# Mutating a minibinder against MobB

The target is a molybdopterin-guanine dinucleotide biosynthesis protein B (MobB) domain-containing protein from unclassified Candidatus Omnitrophota.

Target sequence: MNRDGSQNNHKSVPSLLKGRDTSCFNLRTVPIITVSGAHSGVGKTKVAEILLRALKGWSALKVTVTHREDKCPARKNCHTCDELKDDFLIISDKKIIEMKGKDTARFKEAGAQKVLWLKSKPQTLGEGLKEAIPLFKKTKGLIMESNSALKHLKPDLALFIKNKNSILKPSAREIINKIDLVVTL

Starting minibinder: MSFFLVEINYKKMKIKAEDKKGKKEFESVAEFLEYAEKNGGNQTVEIEDEEDLILFFELVVFKVLR

Predicted structure:
Amino acid sequence: MNRDGSQNNHKSVPSLLKGRDTSCFNLRTVPIITVSGAHSGVGKTKVAEILLRALKGWSALKVTVTHREDKCPARKNCHTCDELKDDFLIISDKKIIEMKGKDTARFKEAGAQKVLWLKSKPQTLGEGLKEAIPLFKKTKGLIMESNSALKHLKPDLALFIKNKNSILKPSAREIINKIDLVVTL
Amino acid sequence: MSFFLVEINYKKMKIKAEDKKGKKEFESVAEFLEYAEKNGGNQTVEIEDEEDLILFFELVVFKVLR
């Protein structure tokens, strides 16, 4: 045989097609664990805190998808507001992130190296994620608290949190088939 | 390096899980994770105690990210 026992092969590369186009976005991808849940208050933030305490050097992104509530009339159907960034916002302001009682403040208190908050309309979430995720490239990994992000990316581990009597809200139903592990609290 | 695994092996932790074939129980997180790796996703586990939840995720993280 003309190969030595290459112990350094990439276990997570079942196909060589991965190396063709992924190099343009984040070739050395930061590991991503998503924390999804059946509804608000189910315990997603508590699980994210546990993970952040166990994973030194990891960071957190909270993702909030707003309804198509009354968008600014100048946003989607207005010529003067054609920047897609106006349909999502990446929040880094320390006064907002660390505001007492906010989930983002709890992530920081749990030891997250960096915490950001992405707010997005449903139709721009993919674009928002493409802008937010690279901001964590100097961290060891990313805990992403979101249901809808699973429609746009495949994490290294997709967790889903529920209680015994949880009723799945619509966003949870949309992504339940993408979950690796369901944890009932 | 393996300190978490040694600690978990000594502490009894019953894992109640469910997949497409029904309910199953395991005597440790390591046993559950071996089963889950062989049988694929769609595993549901019940963990009510906070100390057990912490140990569970510490082991899961260790297995996934090593």

All structures and binding effects here are computed rather than measured, so they may be mistaken.

## Val45Leu + Glu46Gln + Arg66Phe

Problem: What happens when the binder's third strand and last residue change together?

Solution: The calculation strongly disfavors this variant. In the starting design, Val45 packs against target Leu181 and Val183 and forms backbone hydrogen bonds with Val182 and Thr184. Binder Glu46 rests on target Thr184, while Arg66 has no steady partner. The variant has no reliable pose. Leucine may suit strand pairing less than β-branched valine, but no mutation is isolated.

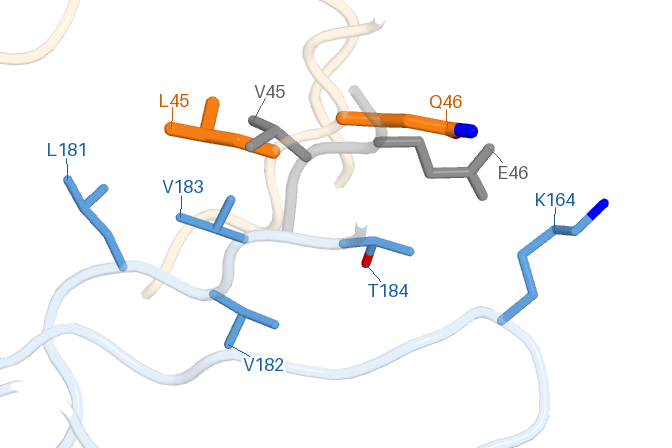
Val45Leu + Glu46Gln near target Lys164 and Leu181 to Thr184, with old side chains gray, new ones orange and target residues blue. Each close-up shows one of several predicted models, with close polar atoms joined by dashes; the text goes by what most predictions agree on, which may be fewer bonds.

## Glu46Asp + Glu58Trp

Problem: How does a shorter acid on the strand combine with tryptophan in helix 3?

Solution: The pair is far inferior by the score. Binder Glu46 lies against target Thr184 and Glu58 grazes target Ala54, but the variant cannot be placed with confidence. Aspartate's poor strand propensity or tryptophan's bulk could be responsible.

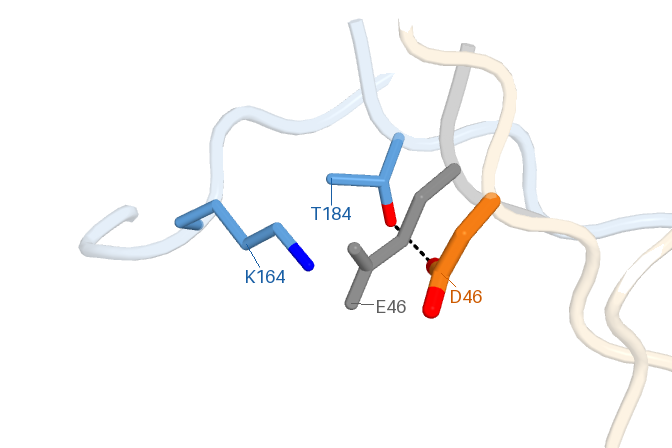
Glu46Asp beside target Lys164 and Thr184.

## Glu50Asp

Problem: What does shortening an acid in helix 3 do?

Solution: It is predicted to stabilize the complex, and the variant becomes the parent sequence. Like glutamate, Asp50 forms a salt bridge with target Lys46, and binder Asn42 gains a backbone hydrogen bond to target Asp180. The shorter side chain may hold the charge pair with less flexibility to lose.

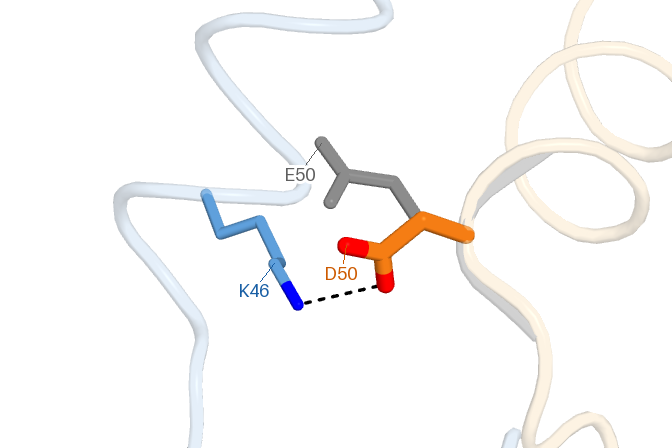
Glu50Asp beside target Lys46.

## Leu53Phe

Problem: How does an aromatic ring fare at this helix 3 position?

Solution: The calculation strongly disfavors it. Binder Leu53 packs against target Ile50 and Leu185, whereas phenylalanine leaves no dependable pose. The rigid ring is perhaps too large for that space.

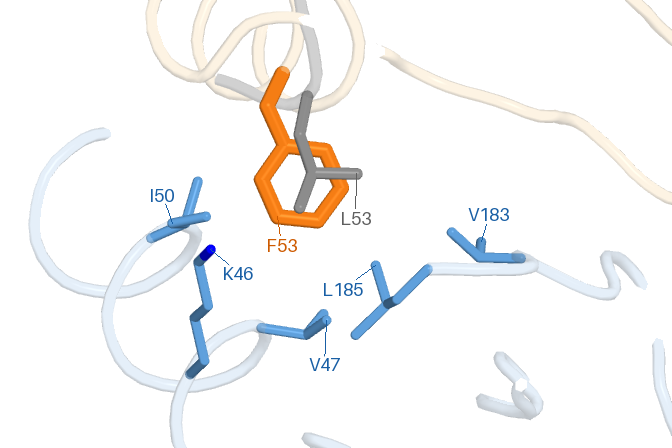
Leu53Phe among target Lys46, Val47, Ile50, Val183 and Leu185.

## Gln43Lys

Problem: What follows from putting a positive charge on strand 3?

Solution: The variant is superior by the score and is carried forward. Binder residue 43 keeps its backbone hydrogen bond to target Val182 and adds one to Asp180, which binder Asn42 gives up. Binder Leu65 also gains packing on target Leu55. No salt bridge appears, so the benefit may reflect adjusted strand pairing more than charge.

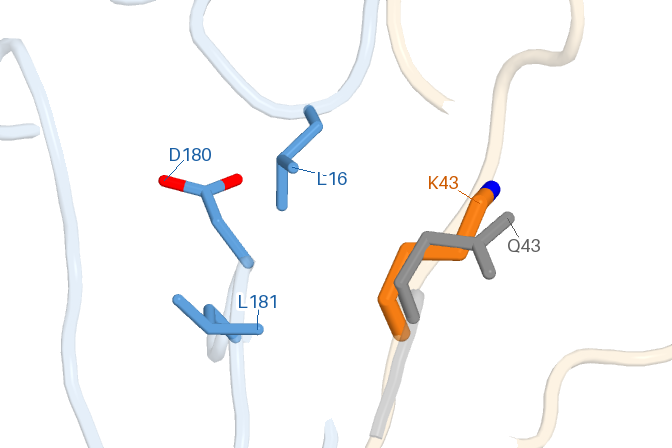
Gln43Lys near target Leu16, Asp180 and Leu181, with the old binder overlaid on the new pose.

## Phe56Leu

Problem: What if an aliphatic side chain replaces this helix 3 ring?

Solution: The mutation is predicted to destabilize the complex greatly. Binder Phe56 packs on target Leu181, and with leucine no trustworthy pose emerges. The broad ring may help seat the helix against the target's strand.

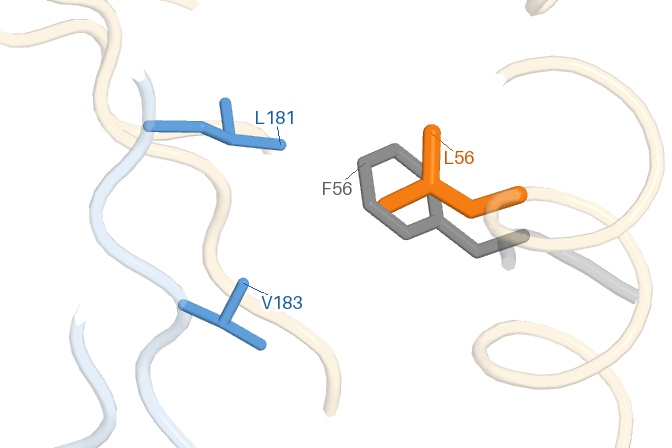
Phe56Leu beside target Leu181 and Val183.

## Glu58Ser + Arg66Ala

Problem: What does trimming two charged binder residues do?

Solution: The calculation disfavors it. Ser58 brushes target Ala54 just as glutamate does, while Ala66 loses arginine's faint contact with target Lys11 and Ser12. Such marginal contacts do not readily explain the decline.

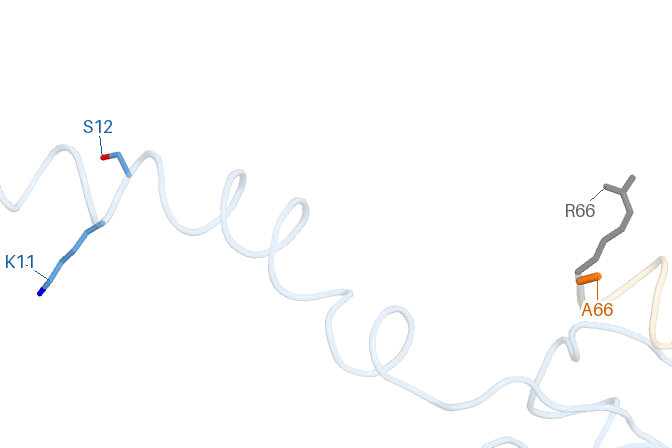
Arg66Ala near target Lys11 and Ser12.

## Phe56Leu + Arg66Lys

Problem: How does leucine at 56 fare alongside a terminal lysine?

Solution: This variant is far inferior by the score. With no reliable pose, neither binder Phe56's packing on target Leu181 nor Arg66's light touch on target Lys11 and Ser12 has a clear replacement. Phe56Leu does the same alone, making it the likely cause.

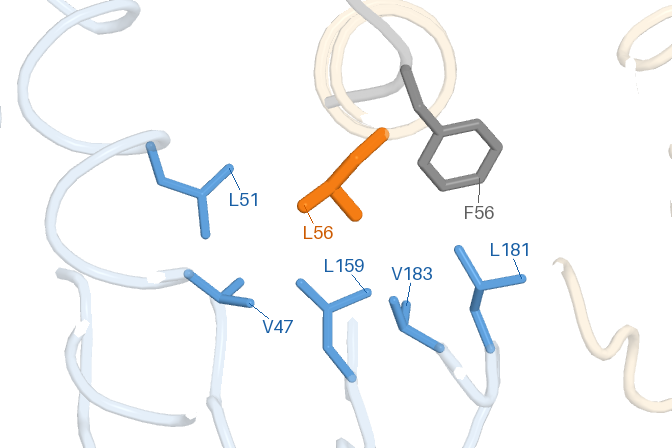
Phe56Leu among target Val47, Leu51, Leu159, Leu181 and Val183.

## Gly40Pro + Asn42Gln

Problem: What comes of altering the loop before strand 3?

Solution: The calculation strongly favors this variant, the new parent sequence. Binder Asn42 hydrogen-bonds to the backbone of target Ile179. The longer Gln42 keeps that bond, reaches the backbone of target Ile176, and packs on Ile179 and Val182. Binder residue 40 has no steady contact either way, though proline may stiffen the loop. The credit cannot be divided.

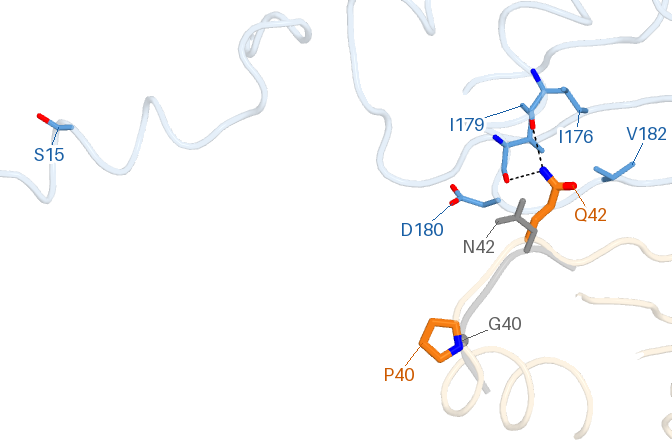
Gly40Pro + Asn42Gln near target Ser15, Ile176, Ile179, Asp180 and Val182.

## Phe56Ile

Problem: How does a β-branched side chain behave at 56?

Solution: It is predicted to destabilize the complex. The pose shifts, and Ile56 trades target Leu181 for Val47, Leu51, Leu159 and Val183. Binder Ile47 and Phe57 gain packing, but Phe32, Leu53 and Ile54 lose contacts with target Leu181, Leu185 and Ile50, respectively. As with leucine, removing the ring seems to unseat the helix.

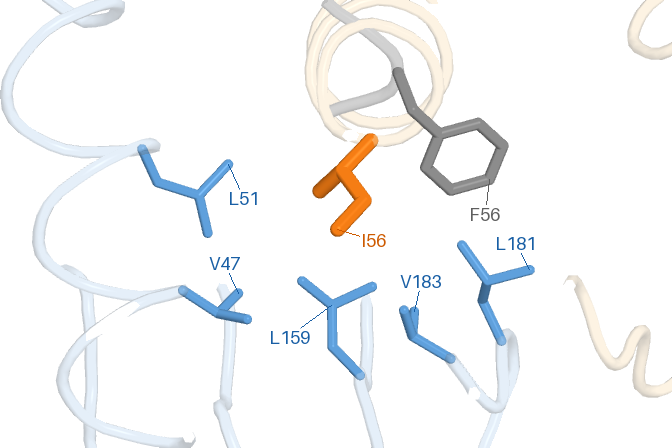
Phe56Ile among target Val47, Leu51, Leu159, Leu181 and Val183, with the old binder overlaid on the new pose.

## Glu46Gln

Problem: What does neutralizing this strand residue do by itself?

Solution: The score is essentially unchanged, and the parent sequence stays. Binder Glu46 only skims target Lys164 and Thr184, while Gln46 packs on Thr184. The charge appears dispensable, which points toward Val45Leu or Arg66Phe in the first variant, although the parent sequence differs.

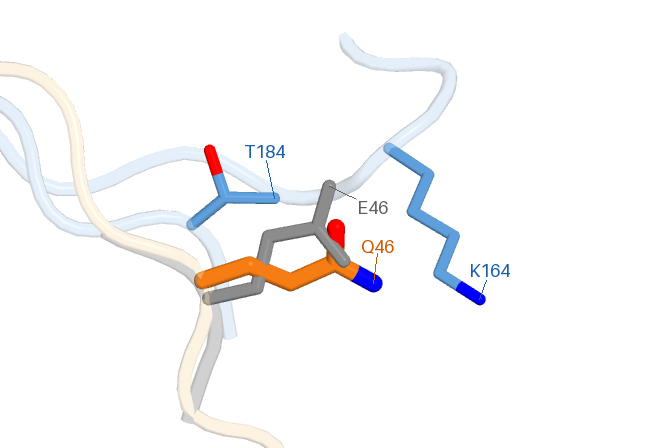
Glu46Gln beside target Lys164 and Thr184.

## Lys43Gln + Glu48Asp

Problem: What if glutamine returns to 43 while a loop acid shortens?

Solution: The calculation is indifferent, so neither mutation is kept. Gln43 retains the backbone bonds to target Asp180 and Val182, which evidently do not require lysine. Binder Asp48 loses glutamate's salt bridge with target Lys164 and just grazes Leu185. That bridge may matter little, unless the mutations offset each other.

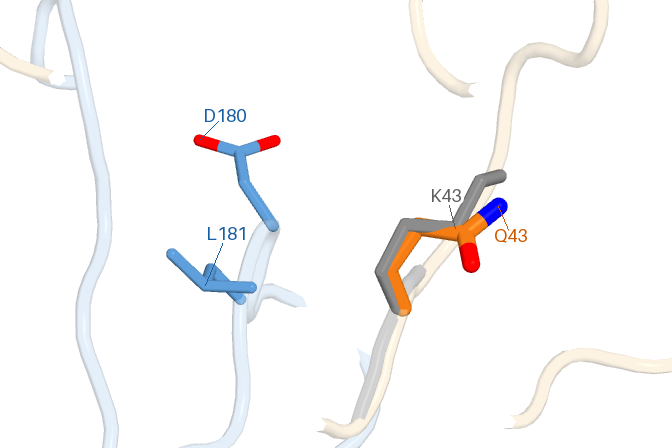
Lys43Gln beside target Asp180 and Leu181.

## Phe57Tyr

Problem: What does adding a hydroxyl to this helix 3 ring do?

Solution: Tyrosine is inferior by the score. It keeps phenylalanine's packing on target Val47, Leu51, Leu159 and Val183 but loses Ile50. Binder Val45 loses target Leu181 and Val183, while binder Val60 picks up Leu181. A polar hydroxyl probably fits poorly in this hydrophobic pocket.

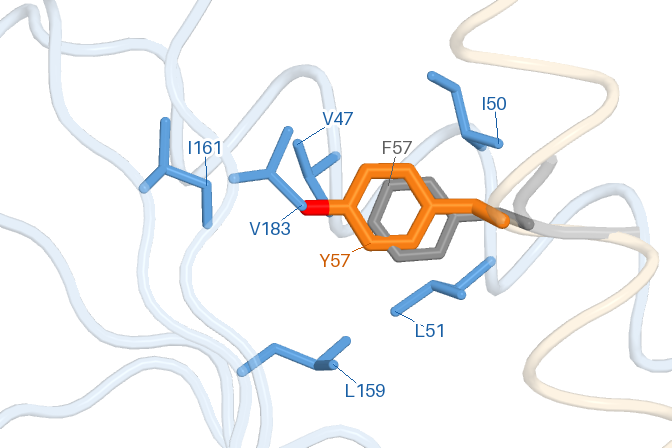
Phe57Tyr among target Val47, Ile50, Leu51, Leu159, Ile161 and Val183.

## Lys43Leu + Val45Ile + Glu58Lys

Problem: How do greasier strand residues combine with a charge reversal in helix 3?

Solution: Together they are predicted to stabilize the complex, giving a new parent sequence. Leu43 and Ile45 preserve their predecessors' contacts, and Lys58 brushes target Leu55 as well as Ala54. Binder Ile54 gains target Ala54, and binder Val61 gains target Ile33 and Trp58. Binder Phe32 and Leu53 lose some packing, and Ile47 loses its backbone bond to target Thr184. The helix may sit more snugly, but no single mutation can be credited.

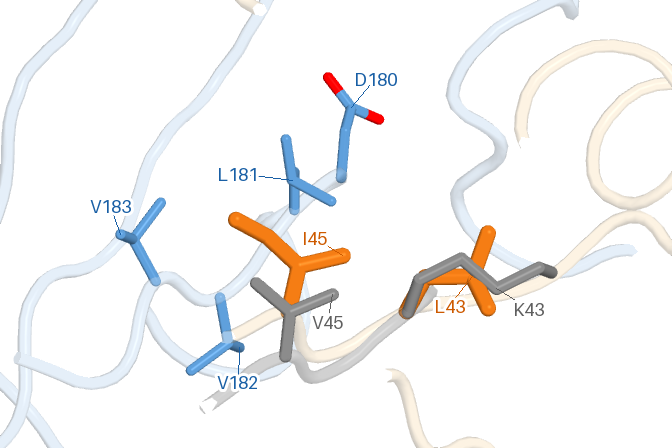
Lys43Leu + Val45Ile beside target Asp180 to Val183.

## Val61Phe

Problem: What does a larger hydrophobic residue do late in helix 3?

Solution: The calculation disfavors it. Phe61 retains valine's contacts with target Ile33 and Leu55 but exchanges Trp58 for Leu157, while binder Lys58 settles on target Ala54. Compact valine probably fits this patch better.

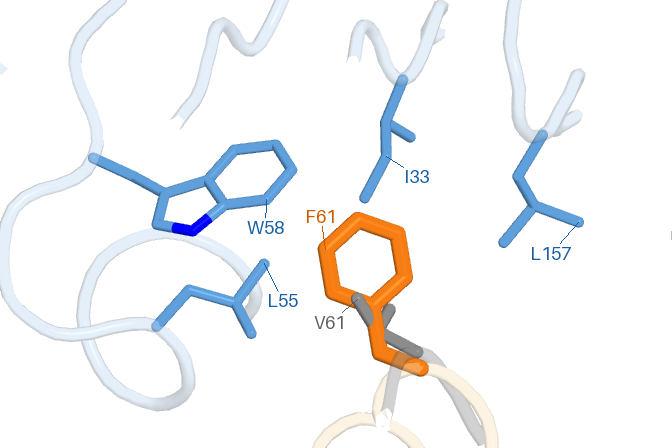
Val61Phe among target Ile33, Leu55, Trp58 and Leu157.

## What the target wants

The best design carries Gly40Pro + Asn42Gln + Gln43Leu + Val45Ile + Glu50Asp + Glu58Lys. It is far superior to the start by the score, with a confidently predicted interface.

Final sequence: MSFFLVEINYKKMKIKAEDKKGKKEFESVAEFLEYAEKNPGQLTIEIEDDEDLILFFKLVVFKVLR

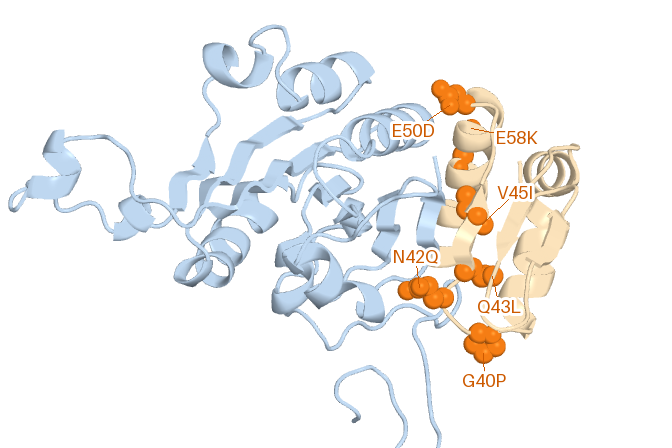
The final complex, with the target pale blue, the binder pale orange and side chains that differ from the start as orange spheres.

The predictions favor a binder strand, residues 43 to 45, paired through its backbone with target Asp180, Val182 and Thr184. Position 43 accepts varied side chains, while valine or isoleucine at 45 covers target Leu181 and Val183. Just before the strand, Gln42, accompanied by Pro40, reaches the backbone of target Ile176 and Ile179.

Along helix 3, they favor Asp50 opposite target Lys46, followed by closely fitted hydrophobic residues. Binder Leu53 meets target Ile50, Phe56 meets Leu181, Phe57 fills the pocket of Val47, Ile50, Leu51 and Leu159, and Val61 meets Ile33, Leu55 and Trp58. The calculation argues against phenylalanine at 53 or 61, leucine or isoleucine at 56, and a hydroxyl on the ring at 57.